# Antibody mutations at the interface with DsbC

The target is the putative thiol:disulfide interchange protein DsbC from Thermomonosporaceae: MAELRFDELPLDLAFTETHGDGRRKVAVFGDPADPFTRELFRDILPKAGDVTVHTIPLPLETYPDADRLTRLVWGAPDRAAAWARLMAEGVEPANPPDAHAPIARLRLAAEELGVDATPTLVFPDGTMIAGALPAGELERRLAAQ

The starting antibody Fv, with its heavy and light chains each numbered sequentially, is: VH: EVQLVESGGGLVQPGGSLRLSCAASGFPLSIYAMHWVRQAPGKGLEWVGLINIRLGRTIYDPKFQDRATISADNSKNTAYLQMNSLRAEDTAVYYCARILTWKGHYWGQGTLVTVSS VL: DIQMTQSPSSLSASVGDRVTITCRASRDIDYALNWYQQKPGKAPKVLIYYADKLAEGVPSRFSGSGSGTDYTLTISSLQPEDFATYYCLQTYNKPYTFGQGTKVEIK

Modelled complex:
Amino acid sequence: MAELRFDELPLDLAFTETHGDGRRKVAVFGDPADPFTRELFRDILPKAGDVTVHTIPLPLETYPDADRLTRLVWGAPDRAAAWARLMAEGVEPANPPDAHAPIARLRLAAEELGVDATPTLVFPDGTMIAGALPAGELERRLAAQ
Amino acid sequence: EVQLVESGGGLVQPGGSLRLSCAASGFPLSIYAMHWVRQAPGKGLEWVGLINIRLGRTIYDPKFQDRATISADNSKNTAYLQMNSLRAEDTAVYYCARILTWKGHYWGQGTLVTVSS
Amino acid sequence: DIQMTQSPSSLSASVGDRVTITCRASRDIDYALNWYQQKPGKAPKVLIYYADKLAEGVPSRFSGSGSGTDYTLTISSLQPEDFATYYCLQTYNKPYTFGQGTKVEIK
Repeated sequence: MAELRFDELPLDLAFTETHGDGRRKVAVFGDPADPFTRELFRDILPKAGDVTVHTIPLPLETYPDADRLTRLVWGAPDRAAAWARLMAEGVEPANPPDAHAPIARLRLAAEELGVDATPTLVFPDGTMIAGALPAGELERRLAAQ
Repeated sequence: EVQLVESGGGLVQPGGSLRLSCAASGFPLSIYAMHWVRQAPGKGLEWVGLINIRLGRTIYDPKFQDRATISADNSKNTAYLQMNSLRAEDTAVYYCARILTWKGHYWGQGTLVTVSS
Repeated sequence: DIQMTQSPSSLSASVGDRVTITCRASRDIDYALNWYQQKPGKAPKVLIYYADKLAEGVPSRFSGSGSGTDYTLTISSLQPEDFATYYCLQTYNKPYTFGQGTKVEIK
């Protein structure tokens, strides 16, 4: 069976946050306005140890603020920090929204990988899971690495 | 290594039908969309359509929608293009391709379909 | 449908020349444009994706630029292996549409 390779994800569209020594990895397609994406980043991922999280924004048309919030994060000097604060505290970046943020590319990349829901987690073994995983399930998936 | 291999081309009479295959290796069709593109002799490239199995989605250029069916068999990692009611202007090399907005682009070498009496 | 107008349709150039090929989209495609090279009897090969990103293994003499509706492929110093037909493809909206091609011939 052909397998998804982690390095064939659109990681040039990602920003990263490292927890612990960061030796394990997961990619997350997340909508900045989606409550389930916020739950994942606020309540679940901070409890994970030793993981690098590659976050790929996916502004869904479902959420009217998704485009604007994505542009705010994209324009921030430290995108991962801006994202984390937005997820945890609801604090919007103070910088202007980036008019050149690659919204179309983000949406197309997700579509081209068959991602139409947020959050969607992608693991190095090619597993793709929609939804905010409970912390125990997340750790099981990371431990398989 | 990613490879795409088309097959099933050949000579067919006008009004006939043909089913082309695209065998993919090195990546799963269950995740990545597969595109069909054609090129008539001496002409430019023309997008026919795509299948995305994960999304359950097949999208066609309207020019082909009533004559083409794109399908896939996940167990064989193979996509198909069925063309019906073939006409002389359908004579072309047919390619399958993985077309993305980032890296990882791959094309097969093509299979020739000739529609002639 | 988004129409892609590619120019010129053909050009003659010498080894070492700088070559520029343009594509204009009928509306804003927000960088969702790929450039392909095709040699006779061969499948297209991607050179540039997302307007200006160099595909793996493609020589640095190839570059892409542009925004909005206007995009350019540049070959900074033409080599013998670069005589081919070049196509742009917009991937912003379905149906995807190619430019009509630019044939680059030896002078």

All structures, and all judgments of whether binding rises, falls or holds, are computed rather than measured.

## The heavy-chain loops

Problem: Is the heavy W102V design predicted to strengthen or weaken binding to the target?

Solution: It is predicted to weaken binding greatly. In the parent, this CDR-H3 tryptophan lies against target L9, P10, A109, E112 and L113 and hydrogen-bonds to the backbone of target E8. With valine, no reliable binding arrangement emerges. Valine is probably too small to bridge these two stretches of the target, and its side chain cannot donate a hydrogen bond.

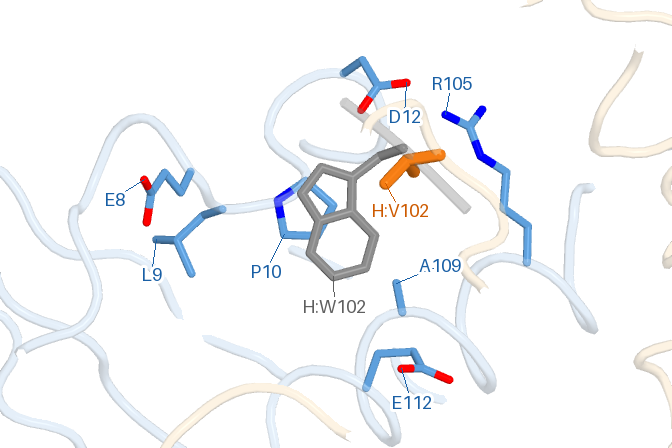
Heavy W102V is shown with the old side chain in gray, the new one in orange and target residues, including E8, L9, P10, A109 and E112, in blue. Here and below, any dashes link polar atoms that lie close in one sampled model; the text counts only contacts that most of the models share.

Problem: Does heavy R54T improve modelled binding?

Solution: No, modelled binding is far worse. The CDR-H2 arginine hydrogen-bonds to the backbone of target G114 and rests against target G114 and M128, while the threonine design cannot be placed on the target with confidence. A short side chain likely lacks the reach for this patch.

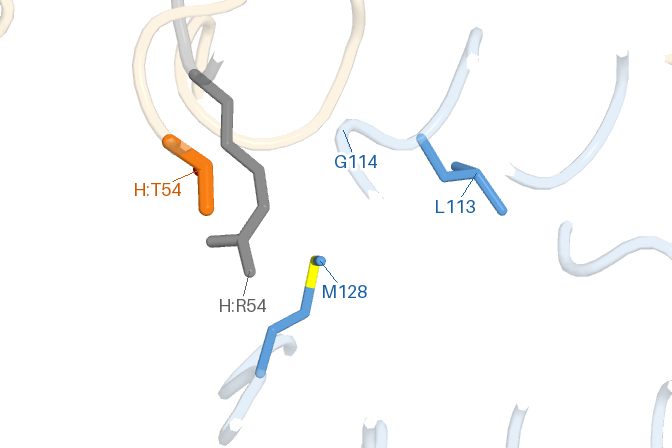
Heavy R54T is shown beside target L113, G114 and M128.

Problem: Relative to the parent, would heavy L100D be expected to raise or lower binding?

Solution: It is expected to lower binding sharply, so the starting design remains the parent. The CDR-H3 leucine sits against target E112, and the aspartate design yields no dependable model of the complex. A plausible cause is that the mutation removes nonpolar packing and puts one negative charge beside another.

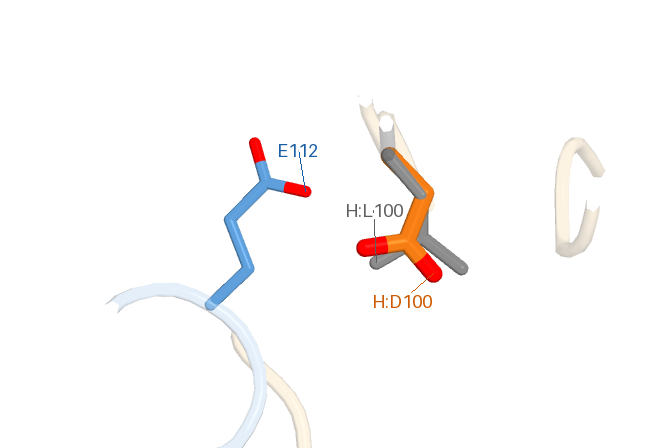
Heavy L100D is shown beside target E112.

Problem: Is heavy Y32R predicted to strengthen or weaken binding?

Solution: It is predicted to strengthen binding, and this design becomes the parent. The CDR-H1 tyrosine contacts target L4 and L113 and hydrogen-bonds to the backbone of target E8. Arginine trades these contacts for a salt bridge with that same glutamate, a pairing that appears to outweigh the losses.

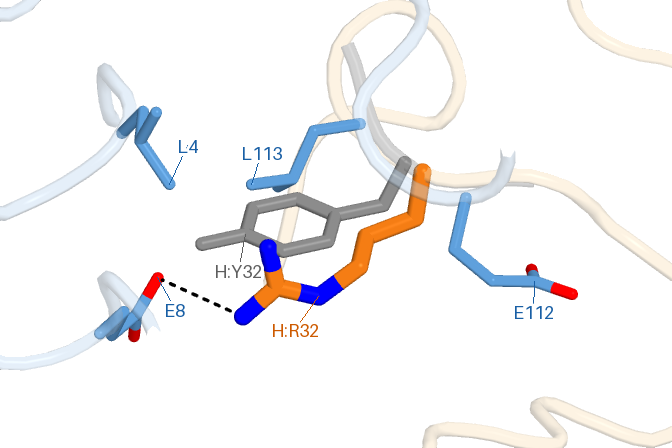
Heavy Y32R is shown with target L4, E8, E112 and L113.

## The target's helix around L108 and its N-terminus

Problem: Do heavy T101I and light Y92N together improve predicted binding?

Solution: No, predicted binding falls, and neither is kept. Heavy T101 makes a backbone hydrogen bond with target R105 and touches target L108, whereas isoleucine holds no lasting contact. In CDR-L3, light Y92 leans on target A104, which asparagine hardly reaches. Both mutations lose contact with the same helix, so either could be responsible.

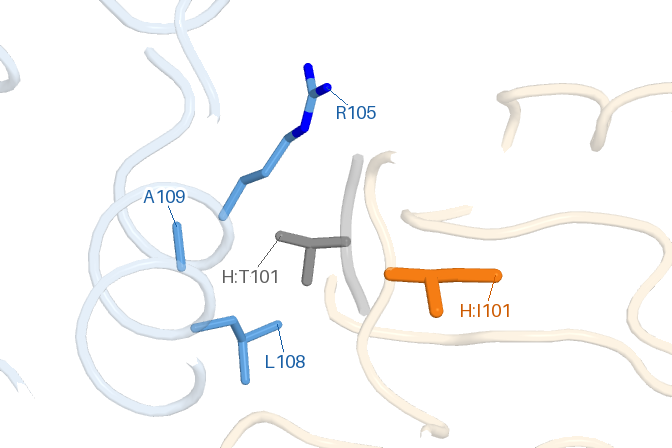
Heavy T101I is shown with target R105, L108 and A109.

Problem: Compared with the parent, would heavy P28A be expected to raise or lower binding?

Solution: It is expected to raise binding, and the alanine is carried forward. The CDR-H1 proline rests on target A2, while alanine only brushes target M1 and A2. These contacts do not explain the gain, although releasing proline's backbone constraint may help the loop settle.

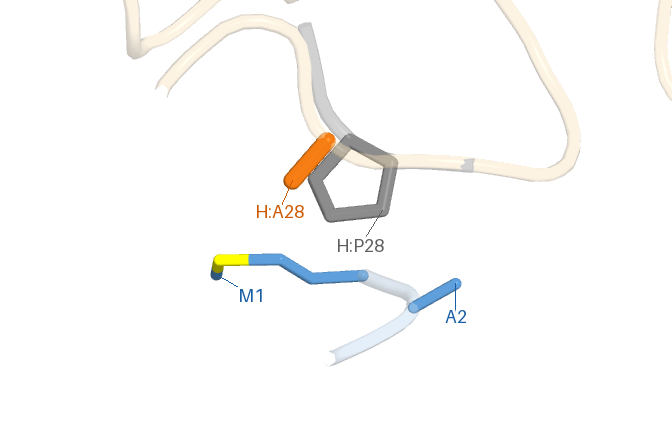
Heavy P28A is shown beside target M1 and A2.

Problem: Is the heavy A33V design predicted to bind more strongly or more weakly?

Solution: It is predicted to bind more weakly, so alanine stays. Heavy A33 sits against target E112, and their backbones share a hydrogen bond. Valine keeps the contact but loses the bond, perhaps because its branched side chain holds the backbones apart.

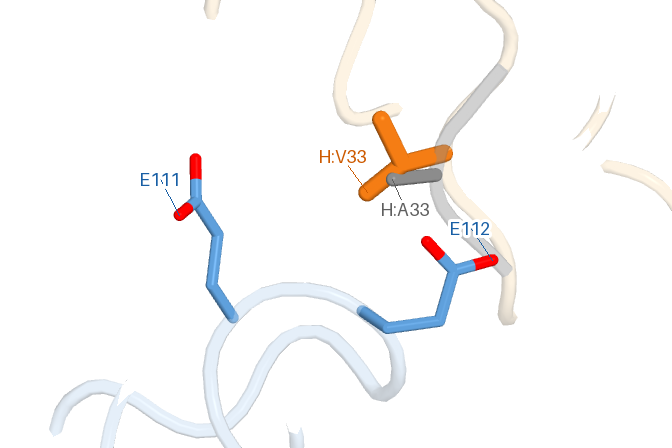
Heavy A33V is shown beside target E111 and E112.

Problem: Does combining heavy I31S with heavy A33V improve modelled binding?

Solution: No, modelled binding drops steeply, and the parent stands. Heavy I31 contacts target L4, whereas serine touches target E3 and hydrogen-bonds to its backbone. Valine again loses the backbone bond and now only grazes target E111 and E112. Also gone are the hydrogen bonds from heavy N52 and W102 to the backbones of target E111 and E8, and the contact of light K53 with target R105. Since heavy A33V alone costs less, the serine probably adds to the damage, at least in this pairing.

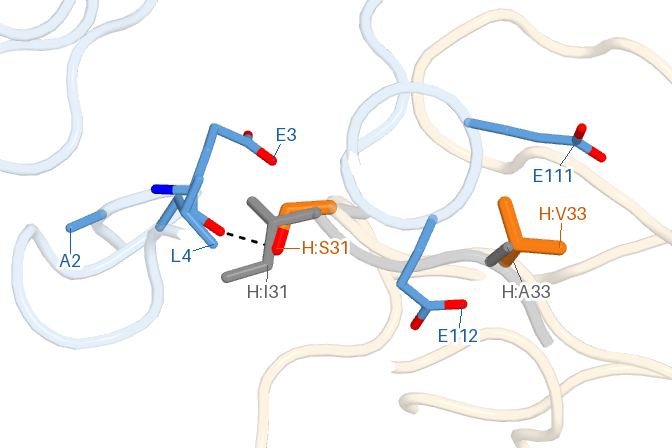
Heavy I31S and heavy A33V are shown with target A2, E3, L4, E111 and E112.

## CDR-H2 and the light-chain loops

Problem: Relative to the parent, would heavy N52I with light A32M be expected to raise or lower binding?

Solution: The pair is expected to raise binding, and both mutations enter the parent. At heavy 52, a hydrogen bond to the backbone of target E111 gives way to packing against that residue. In CDR-L1, alanine scarcely reaches target A104, but methionine extends across target A104, R105 and L108.

Heavy R54 gains packing with target G114, and heavy T101 gains packing and a backbone hydrogen bond with target R105. Meanwhile, heavy R57 loses a salt bridge with target D116, and light D30 loses its contacts with target A104. Fuller coverage of the helix may explain the gain, but neither mutation can be credited alone.

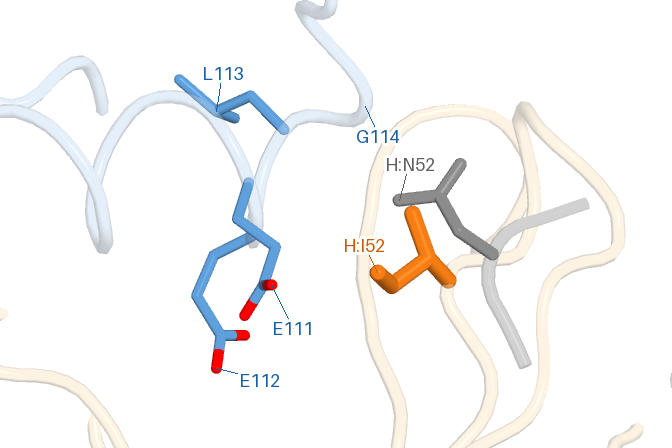
Heavy N52I is shown with target E111, E112, L113 and G114.

Problem: Is light Y50N predicted to strengthen or weaken binding?

Solution: It is predicted to weaken binding and is dropped. The CDR-L2 tyrosine lies against target R105, which asparagine only skims, and heavy T101 also loses its hold on that arginine. Heavy I31 picks up target E3, and heavy K103 swaps a hydrogen bond to the backbone of target D7 for a salt bridge. The ring probably gives target R105 a broad supporting face that a small amide cannot.

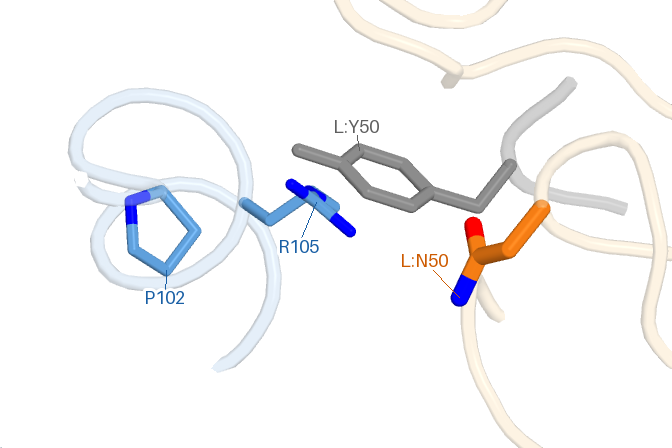
Light Y50N is shown beside target P102 and R105.

Problem: Does heavy I52Y improve computed binding?

Solution: No, computed binding declines, and isoleucine stays. Tyrosine retains the packing against target E111, adds a hydrogen bond to it and reaches target E112, while heavy I31 gains target M128. The added contacts do not account for the decline, though the large ring may be awkward to accommodate.

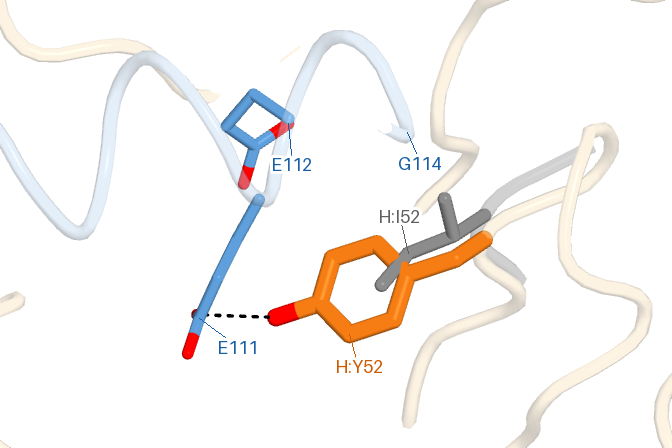
Heavy I52Y is shown with target E111, E112 and G114.

Problem: Against the parent, would heavy R54A be expected to raise or lower binding?

Solution: It is expected to lower binding, so arginine remains. Alanine keeps only a faint contact with target G114, giving up the hydrogen bond to its backbone and the packing against target M128. Heavy K103 also loses its bond to the backbone of target D7. As with threonine, a short side chain seems unable to span this site.

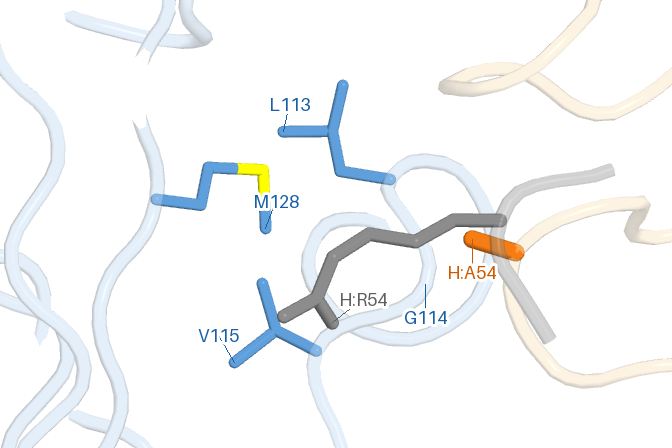
Heavy R54A is shown with target L113, G114, V115 and M128.

## CDR-H1, CDR-L1 and the base of CDR-H3

Problem: Is the design with heavy R32M and light M32F predicted to strengthen or weaken binding?

Solution: It is predicted to weaken binding severely, and both mutations are discarded. Heavy 32 exchanges its salt bridge with target E8 for packing against target L113, while heavy R98 and Y106 engage that glutamate through a salt bridge and a hydrogen bond. Light F32 meets target A104, R105 and L108, just as methionine does. Heavy I31 gains target M128, but packing is lost between heavy T101 and target R105 and between light Y92 and target A104. The rigid ring may displace its neighbors, though the contacts do not clearly explain so large a drop, and neither mutation is tested alone.

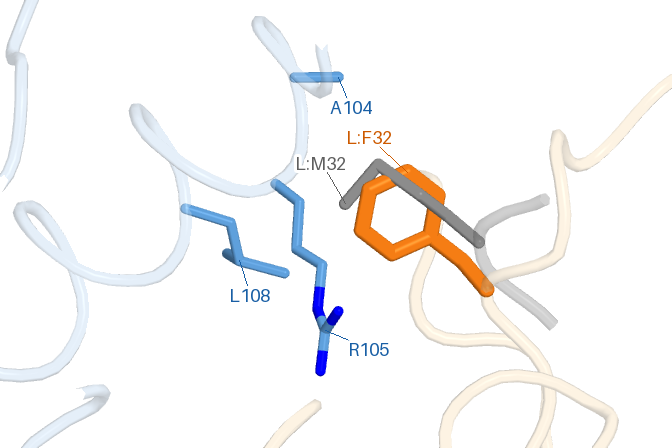
Light M32F is shown with target A104, R105 and L108.

Problem: Does heavy I99K improve predicted binding?

Solution: No, predicted binding goes down, and the parent is unchanged. Isoleucine has only marginal contact with target E112, whereas lysine lies against it and forms a salt bridge. However, heavy L100 loses target E112, heavy T101 loses target R105, and positively charged light K53 ends up near that arginine. The new ion pair apparently fails to repay the disturbance around it.

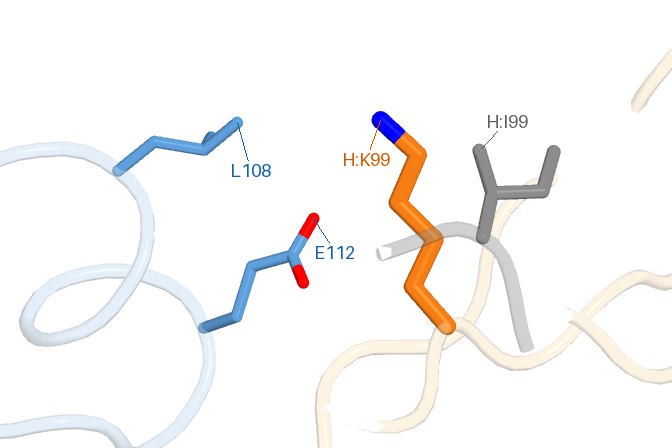
Heavy I99K is shown beside target L108 and E112.

Problem: Relative to the parent, would heavy A28P be expected to raise or lower binding?

Solution: It is expected to lower binding, so alanine is retained. In this parent, heavy A28 and target A2 share a hydrogen bond between their backbones. Proline touches target A2 and E3 but loses that bond, and heavy K103 loses its bond to the backbone of target D7. Proline's rigidity and lack of a backbone NH could explain why alanine leads in both directions of this swap.

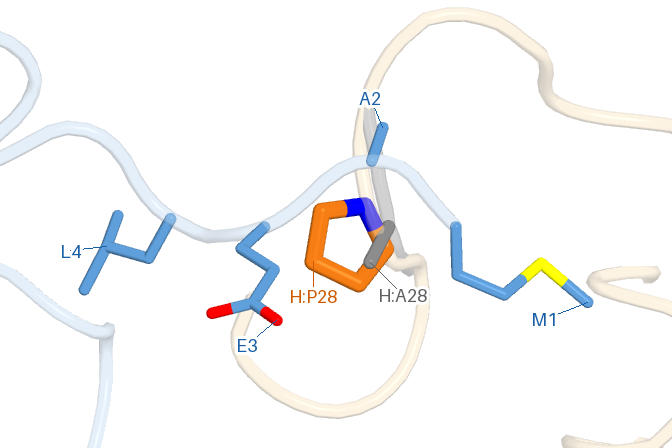
Heavy A28P is shown with target M1, A2, E3 and L4.

Problem: Is heavy R32F predicted to strengthen or weaken binding?

Solution: It is predicted to strengthen binding, and the mutation is kept. Phenylalanine gives up the salt bridge with target E8 and settles against target L113, while heavy R98 takes over the bridge. Heavy T101 gains a hydrogen bond to target R105 and contact with target L108, although heavy H35 loses a hydrogen bond to target E112. The likely advantage is having both nonpolar packing and a charge partner for target E8, where tyrosine and arginine each supply only one. Methionine allows a similar arrangement, but its effect cannot be separated from that of light M32F.

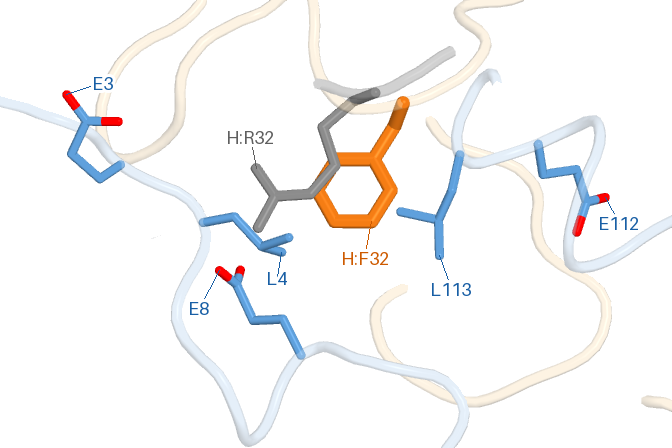
Heavy R32F is shown with target E3, L4, E8, E112 and L113.

## The whole interface

The best design carries heavy P28A, Y32F and N52I with light A32M, and it is predicted to bind far better than the start, with a confidently modelled interface.

Its sequence is: VH: EVQLVESGGGLVQPGGSLRLSCAASGFALSIFAMHWVRQAPGKGLEWVGLIIIRLGRTIYDPKFQDRATISADNSKNTAYLQMNSLRAEDTAVYYCARILTWKGHYWGQGTLVTVSS VL: DIQMTQSPSSLSASVGDRVTITCRASRDIDYMLNWYQQKPGKAPKVLIYYADKLAEGVPSRFSGSGSGTDYTLTISSLQPEDFATYYCLQTYNKPYTFGQGTKVEIK

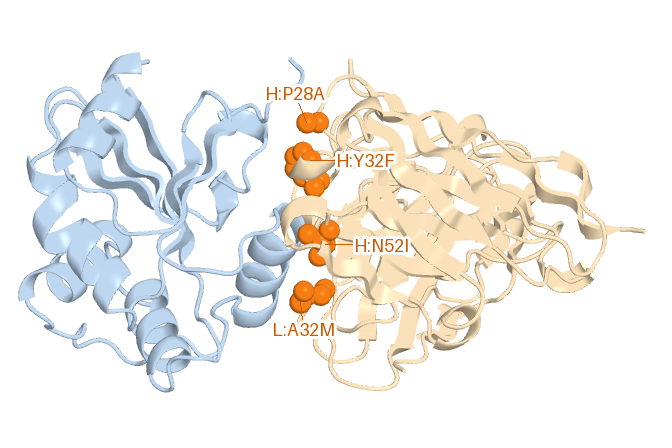
The final complex is shown with the target in pale blue, the binder in pale orange and the side chains that differ from the start as orange spheres.

The predictions favor an interface built around CDR-H3. Heavy W102 spans target L9, P10 and the helix bearing A109 and L113, nonpolar heavy L100 rests on target E112, and heavy T101 hydrogen-bonds to target R105. Along that helix, the favored design places flexible light M32 and aromatic light Y50 and Y92. In CDR-H2, it uses long heavy R54 to reach target G114 and M128, with medium-sized nonpolar heavy I52 and L55 nearby. Positive side chains meet the acidic residues: heavy R98 pairs with target E8, and heavy R57 and light K94 with target E111.

In CDR-H1, the predictions favor alanine at heavy 28 and 33, isoleucine at heavy 31 against target L4, and phenylalanine at heavy 32 against target L113. They disfavor shrinking heavy W102, heavy R54 or light Y50, and they count against proline at heavy 28, valine at heavy 33 and aspartate at heavy 100. Tyrosine at heavy 52 and lysine at heavy 99 are also best avoided, since each adds a polar contact yet lowers predicted binding.